# Side-chain substitutions in a minibinder for a DUF7793 domain-containing protein

An exposed strand edge poses a chemical problem: its backbone groups already hydrogen-bond to water, and a binder must replace those bonds while fitting the side chains on either side. On this DUF7793 domain-containing protein, the edge lies between polar loops and a partly hydrophobic helical surface. The starting design is a 63-residue minibinder that pairs a strand of its own with that edge.

Target sequence: MQRCGAGTGAFPNGMQELDSELVSEERSMAASPIIAGKFQLERAEEGVLTLRWAESSHVTVEDVWALVDSMQPLSARDCSLMLVDLNSMVTLTRQALNLLAGLRDVPIVAAVGRSPVEKVLITHFQAVHRPSYLIEYFEDRDEALAWLHQQPIAHLALRA

Starting binder: SKAKEKLIKKLKKVLKKLSDDPSIIAYSYKNDKGEYIGGLFIVDNKEQAERLINDVIKALEEL

Modelled complex:
């Protein structure tokens, strides 16, 4: 299942442009397939695993299991930093939230959103579901990346 | 507005595919003044989620 972006890292589907509305969505995720129509995963430089949810997604427990399966080839143990683009996520099921909070060996997570509603979503997740891992919310992707690179574990991950 | 109409279409799409165990319903759009309009709601079941989404769609259509 894992599509590594080595040969197609800059462009989706062998450099084909499928839809002009997708140009901004294709910038960094162009080489990664959309899994089950719900998300893309990509290992970026400097040890950051980037997760982008489909716009306005409805996340179920099955989607979380698909995410877990997709992360196996990327070696979560060797990738200590993760950027998550919420992309205006609309709904999550109770079981999806519980599974997400209970995942083990999850990298340090920076969640990126565009609106105050996405901030409340992450705050609710932190306070109510109490994930076992560090997760912080950002409105600015560059700020999120800077924060990730300043975490102590980021220094260790660079040797991978 | 165009952003409002896009949100209505998204909510109608979610309503058709809503699972049996929703927990969070979140929505927003940016109005003509640059302000975010939206909300986040905790629901107990699919019936509550459907009622909420329909109420939100109706309210947006009346603006």
């Amino acid at each position: 299942m894992q599509r590594c972006g080595a040969g197609t890292g800059a462009f989706p589907n062998g450099m084909q442009e499928l839809d002009s509305e997708l140009v901004s969505e294709e910038r960094s995720m162009a080489a990664s397939p959309i899994i089950a129509g719900k998300f893309q995963l990509e290992r970026a430089e400097e040890g950051v695993l980037t997760l982008r949810w489909a716009e306005s997604s409805h996340v179920t427990v099955e989607d979380v299991w698909a995410l877990v399966d997709s992360m196996q080839p990327l070696s979560a143990r060797d990738c200590s930093l993760m950027l998550v683009d919420l992309n205006s996520m609309v709904t999550l099921t109770r079981q999806a939230l519980n599974l997400l909070a209970g995942l083990r060996d999850v990298p340090i997570v920076a969640a990126v959103g565009r609106s105050p509603v996405e901030k409340v979503l992450i705050t609710h997740f932190q306070a109510v579901h109490r994930p076992s891992y560090l997760i912080e919310y950002f409105e600015d992707r560059d700020e999120a990346l800077a924060w990730l690179h300043q975490q102590p574990i980021a220094h260790l991950a660079l040797r991978a | 507005s165009k952003a409002k109409e896009k949100l209505i279409k998204k909510l109608k799409k979610v309503l058709k595919k809503l699972s049996d165990d929703p927990s969070i319903i979140a929505y927003s759009y940016k109005n003509d003044k640059g302000e975010y309009i939206g909300g986040l709601f905790i629901v107990d079941n699919k019936e509550q989620a459907e009622r909420l989404i329909n109420d939100v769609i109706k309210a947006l259509e009346e603006l």

Every structure and binding effect described here is predicted by computation, and none is measured. Each mutant is compared with the parent sequence, meaning the best design so far. Substitutions are always in the binder.

## Val14 to Gln

Changing Val14 to Gln is expected to hurt binding. Valine, on the binder's first helix, rests against target Val90, and the mutant cannot be placed reliably on the target. Losing that nonpolar contact may matter in this parent sequence, but no dependable model shows the cause.

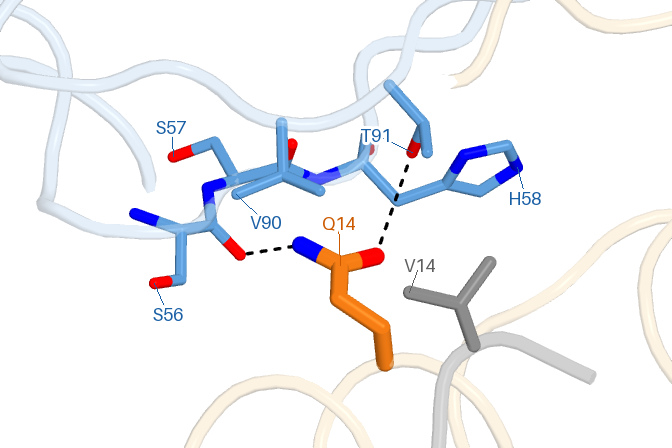
Val14 to Gln near target Ser56, His58, Val90 and Thr91, with the old side chain gray, the new one orange and target residues blue. These views use one predicted model apiece and draw its polar contacts as dashes; the discussion ignores those that don't recur across predictions.

## Tyr36 to Glu

The calculation disfavors Tyr36 to Glu. From the binder's second strand, tyrosine hydrogen-bonds to the backbone of target Arg114 and lies against Ser115 and Pro116. The mutant's placement is uncertain, but a carboxylate is plausibly a poor replacement for a ring covering a proline.

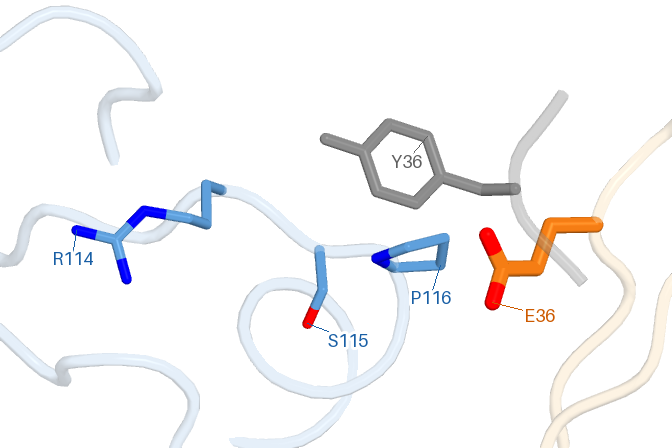
Tyr36 to Glu beside target Arg114, Ser115 and Pro116.

## Ser23 to Ala

The Ser23 to Ala mutant ranks far better and becomes the parent sequence. Serine, in the binder's first strand, pairs its backbone with target Leu92 and touches Thr93 and Arg94. Alanine only grazes those residues and His58 in this model, so the contacts do not explain the gain. Removing a hydroxyl from a confined spot may spare the cost of stripping away its water.

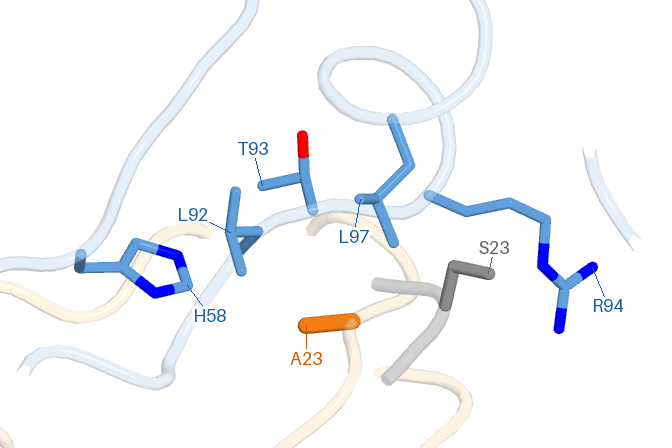
Ser23 to Ala among target His58, Leu92, Thr93 and Arg94.

## Lys10 to Pro

Lys10 to Pro ranks worse. In the current parent model, this helical lysine just brushes target Glu55, Ser56 and Ser88, while proline sits against Ser56. Proline has no backbone NH to donate, so a disturbed helix is a likely cause.

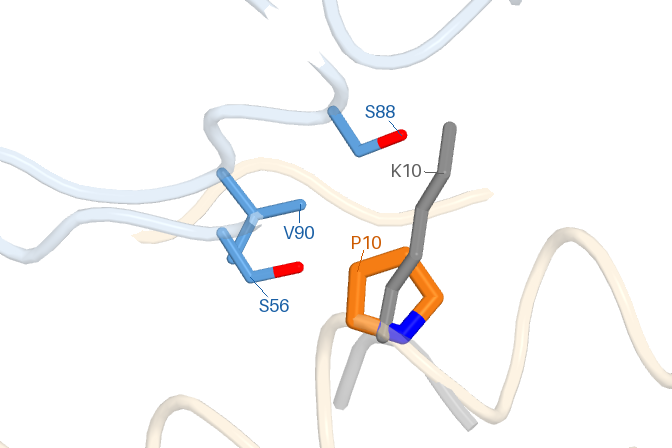
Lys10 to Pro near target Ser56, Ser88 and Val90, with the old binder laid onto the new pose.

## Ser19 to Asn

Replacing Ser19 with Asn is strongly disfavored by the calculation. This loop serine hydrogen-bonds to target His58 through both backbone and side chain. Asparagine loses those bonds and makes only faint contact with target Thr60 and Thr93. The geometry apparently suits a short hydroxyl better than a longer amide.

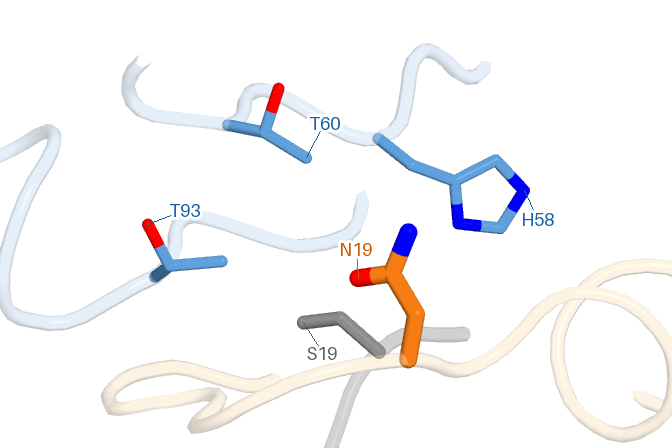
Ser19 to Asn near target His58, Thr60 and Thr93.

## Pro22 to Val

Pro22 to Val is expected to help, and the substitution is carried forward. Proline, in the loop before the first strand, touches target Arg94 and makes a backbone hydrogen bond with it. Valine leans on target His58 instead. Binder Asp21 gains a hydrogen bond to the Arg94 backbone, and binder Tyr36 gains contact with target Arg114, although Ile24 and Ser28 lose touch with target His124 and Val117, respectively. Releasing proline's constraint may let the loop settle more comfortably.

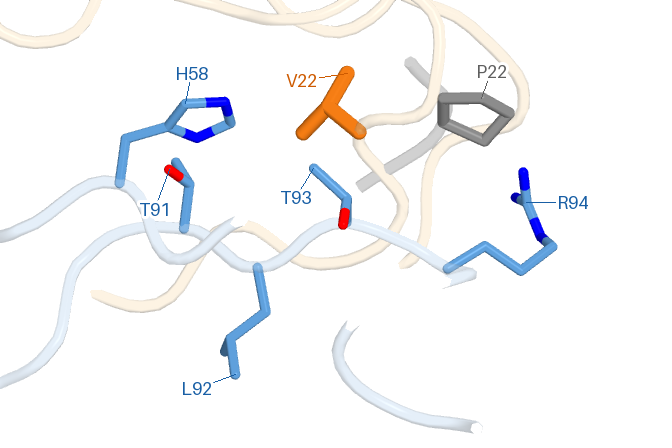
Pro22 to Val beside target His58, Thr91, Thr93 and Arg94.

## Asp44 to Tyr

With Asp44 changed to Tyr, the ranking is about the same, and the parent sequence stays. Either loop residue only skims target Arg94. Binder Ser28 regains contact with target Val117, to no evident benefit. Position 44 seems too peripheral for this exchange of charge for bulk to matter.

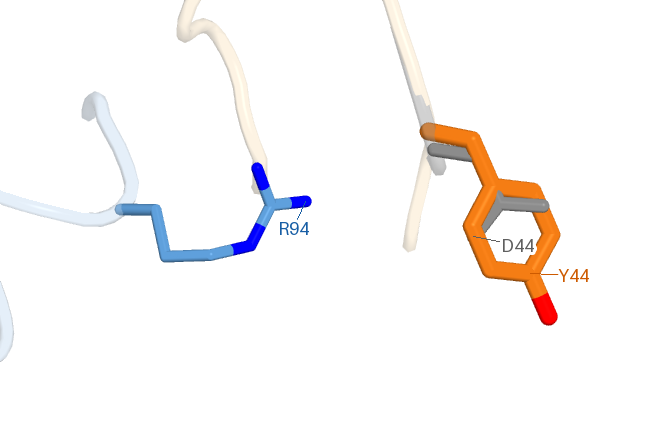
Asp44 to Tyr near target Arg94.

## Ala23 to Leu

Ala23 to Leu ranks far worse. In the current parent, alanine pairs its backbone with target Leu92 and touches Arg94. Leucine keeps both interactions and adds Thr93, but binder Val43 loses its backbone hydrogen bond to Arg94. The larger side chain probably crowds this corner of the interface.

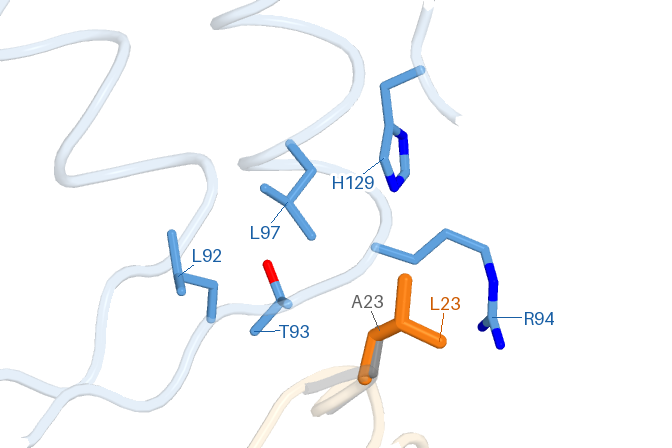
Ala23 to Leu among target Leu92, Thr93, Arg94 and Leu97.

## Ala23 to Val and Gly39 to Leu

Together, Ala23 to Val and Gly39 to Leu are expected to hurt considerably. Val23 retains alanine's contacts and adds target Thr93. Leu39, in the second strand, hardly reaches target Val117, much like glycine. New contacts form with target His58, Thr91 and Arg94, but binder Lys6 and Lys10 lose their salt bridges to target Glu55. Added bulk at either position could be responsible, and this mutant cannot separate the two.

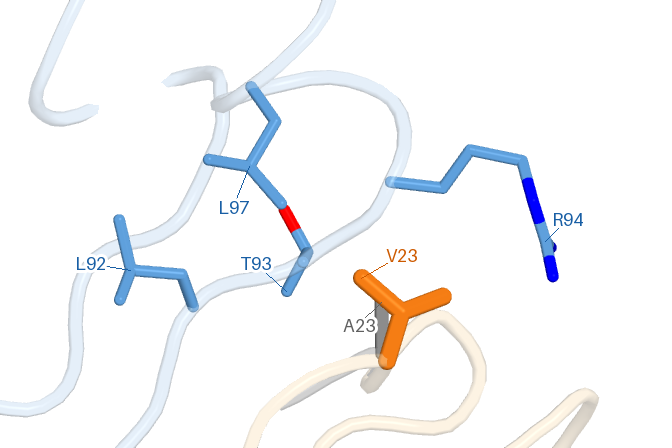
Ala23 to Val beside target Leu92, Thr93, Arg94 and Leu97.

## Tyr36 to Trp

The calculation favors Tyr36 to Trp, which joins the parent sequence. Tryptophan gives up tyrosine's hydrogen bond to the backbone of target Arg114 but still covers Arg114, Ser115 and Pro116. Binder Ser28 also recovers contact with target Val117. Taken with the glutamate result, this suggests that a broad aromatic face matters more here than a polar tip.

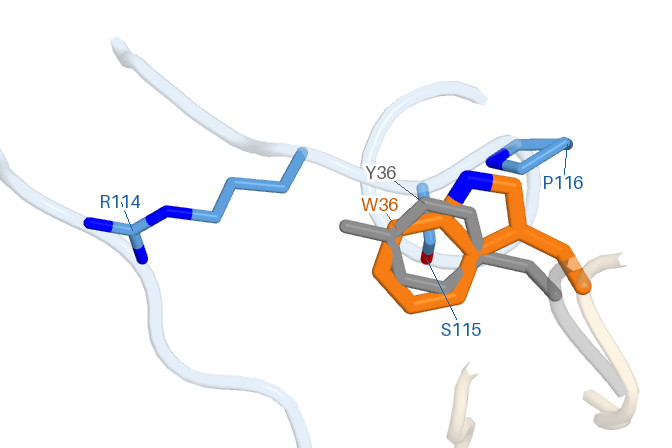
Tyr36 to Trp against target Arg114, Ser115 and Pro116.

## Val14 to Asn

Val14 to Asn leaves the ranking essentially unchanged and is not kept. Valine now makes only slight contact with target Ser56 and Thr91. In a shifted pose, asparagine hydrogen-bonds to Thr91 and the Ser56 backbone and touches Val90, while binder Lys17 gains a backbone hydrogen bond to target His58. The new bonds may merely repay the cost of removing these polar groups from water.

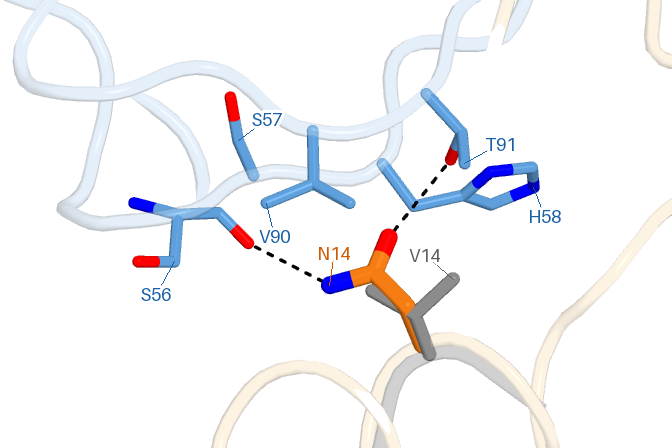
Val14 to Asn near target Ser56, Val90 and Thr91, with the old binder laid onto the new pose.

## Ala23 to Gly

Trimming Ala23 to Gly ranks worse. Backbone pairing with target Leu92 survives, but the residue no longer rests against Arg94. Binder Leu18 gains contact with target His58, and binder Asp44 a backbone hydrogen bond to Arg94, without making up the difference. A methyl group seems the best fit among those tried, filling a small space while keeping the strand less flexible than glycine does.

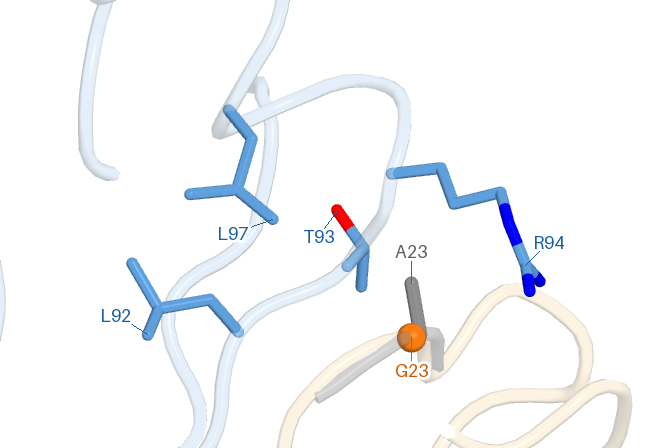
Ala23 to Gly beside target Leu92, Thr93 and Arg94.

## Asp21 to Leu

A large predicted penalty follows from changing Asp21 to Leu. The loop aspartate lies against target Thr93, Arg94 and Gln95, pairs its backbone with Arg94, and hydrogen-bonds to the backbones of Arg94 and Gln95. Leucine keeps only the Thr93 contact, despite new contacts from the binder's first helix to target Ser56, Ser88 and Met89. Backbone NH groups at the start of a helix need acceptors, which probably explains why a carboxylate suits this spot.

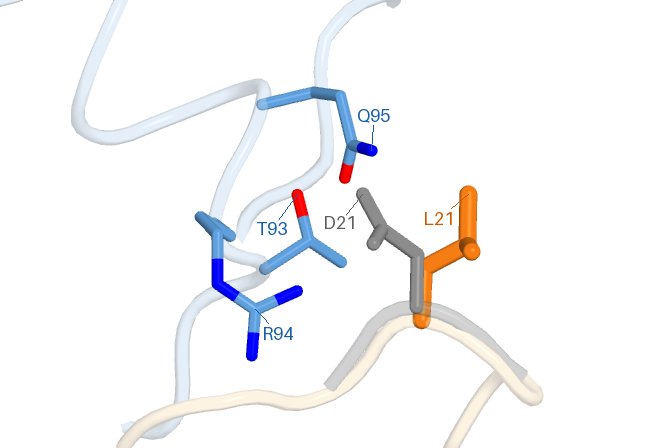
Asp21 to Leu at target Thr93, Arg94 and Gln95.

## Lys10 to Trp and Val14 to Gln

The combination of Lys10 to Trp and Val14 to Gln ranks better, and both enter the parent sequence. Lysine's contact with target Ser56 and salt bridge to Glu55 give way to tryptophan lying across Met89, Val90 and Thr91. Gln14 touches and hydrogen-bonds to Thr91, which valine only grazed. The pose shifts, and binder Lys6 reaches target Met89.

Gln14 alone was disfavored in the starting design, so its value may depend on its neighbors, which sit roughly a helical turn away, or on the other changes made since. The gain cannot be assigned to either substitution.

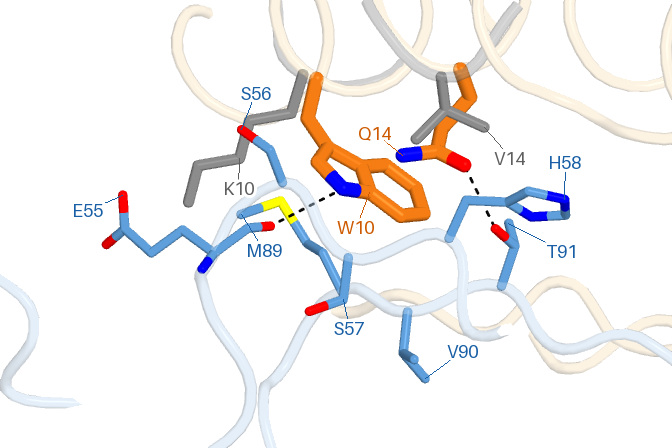
Lys10 to Trp and Val14 to Gln near target Glu55, Ser56, Met89, Val90 and Thr91, with the old binder laid onto the new pose.

## Gly39 to Ile

Gly39 to Ile is heavily disfavored by the calculation. Like glycine, isoleucine scarcely meets target Val117. Elsewhere, binder Lys6 and Leu7 lose contact with target Met89, and Gln14 loses its hydrogen bond to target Thr91. Bulk at position 39 may disturb how the binder's helix sits on its sheet, which would also fit the earlier mutant containing Leu39.

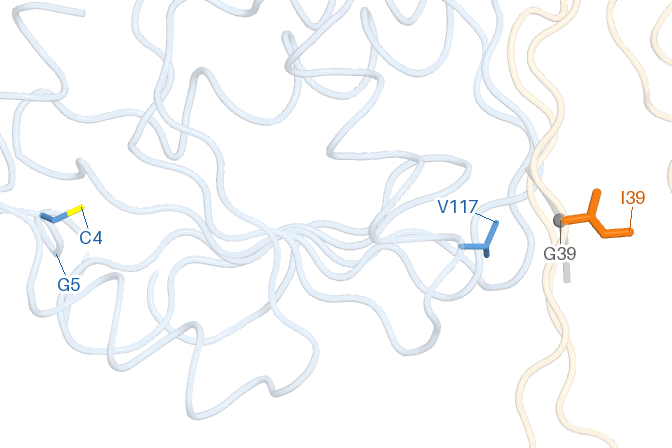
Gly39 to Ile near target Cys4, Gly5 and Val117.

## Trp10 to Lys and Lys33 to Asp

The mutant combining Trp10 to Lys with Lys33 to Asp ranks far worse. Lys10 returns to target Glu55 and Ser56, restoring the salt bridge but leaving Met89, Val90 and Thr91. Binder Lys6 and Leu7 also leave Met89, and Gln14 moves toward target Ser56 and Val90. Loop position 33 has no persistent target contact with either side chain. Losing tryptophan is the likelier cause, although the charge reversal is not tested separately.

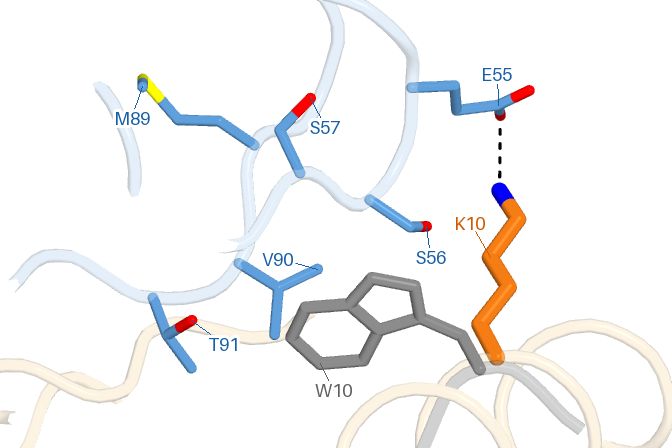
Trp10 to Lys near target Glu55, Ser56, Met89, Val90 and Thr91.

## The resulting design

The best design carries Lys10 to Trp, Val14 to Gln, Pro22 to Val, Ser23 to Ala and Tyr36 to Trp. It ranks far better than the start, and its interface is predicted with confidence.

Final binder: SKAKEKLIKWLKKQLKKLSDDVAIIAYSYKNDKGEWIGGLFIVDNKEQAERLINDVIKALEEL

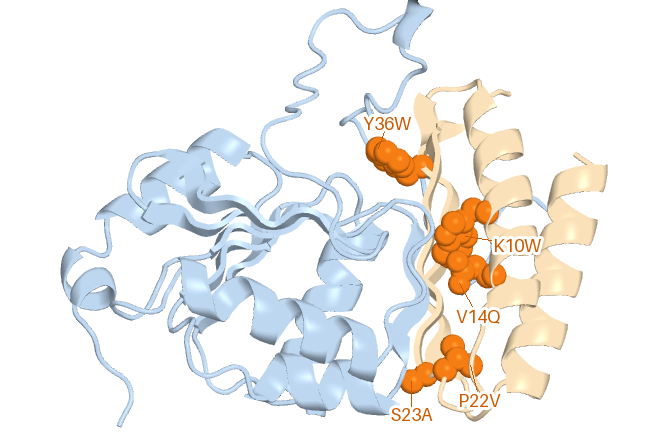
The final complex, with the target pale blue, the binder pale orange and side chains that differ from the start as orange spheres.

## What this target wants from a binder

The predictions favor a paired strand at the center: binder Ala23 and Ile24 bond to the backbone of target Leu92, Ala26 to Val90, and Ser28 to Ser88. Position 23 does best with alanine's small, nonpolar side chain. Binder Ile24, Leu40 and Ile42 supply hydrophobic cover for target Leu97, Val120, Leu121 and His124, although these binder positions were not varied.

In the loop before the strand, the calculation prefers a short hydroxyl at 19 for target His58, a carboxylate at 21 for the Arg94 and Gln95 backbone, and valine over proline at 22. On the flanks, it favors a large aromatic at 36 over target Arg114 to Pro116, and Trp10 together with Gln14 along target Met89 to Thr91.

The substitutions to avoid, by these predictions, are bulk at 23 or 39, glycine or serine at 23, proline at helical position 10, glutamate at 36, and replacements that break the hydrogen bonds at 19 and 21.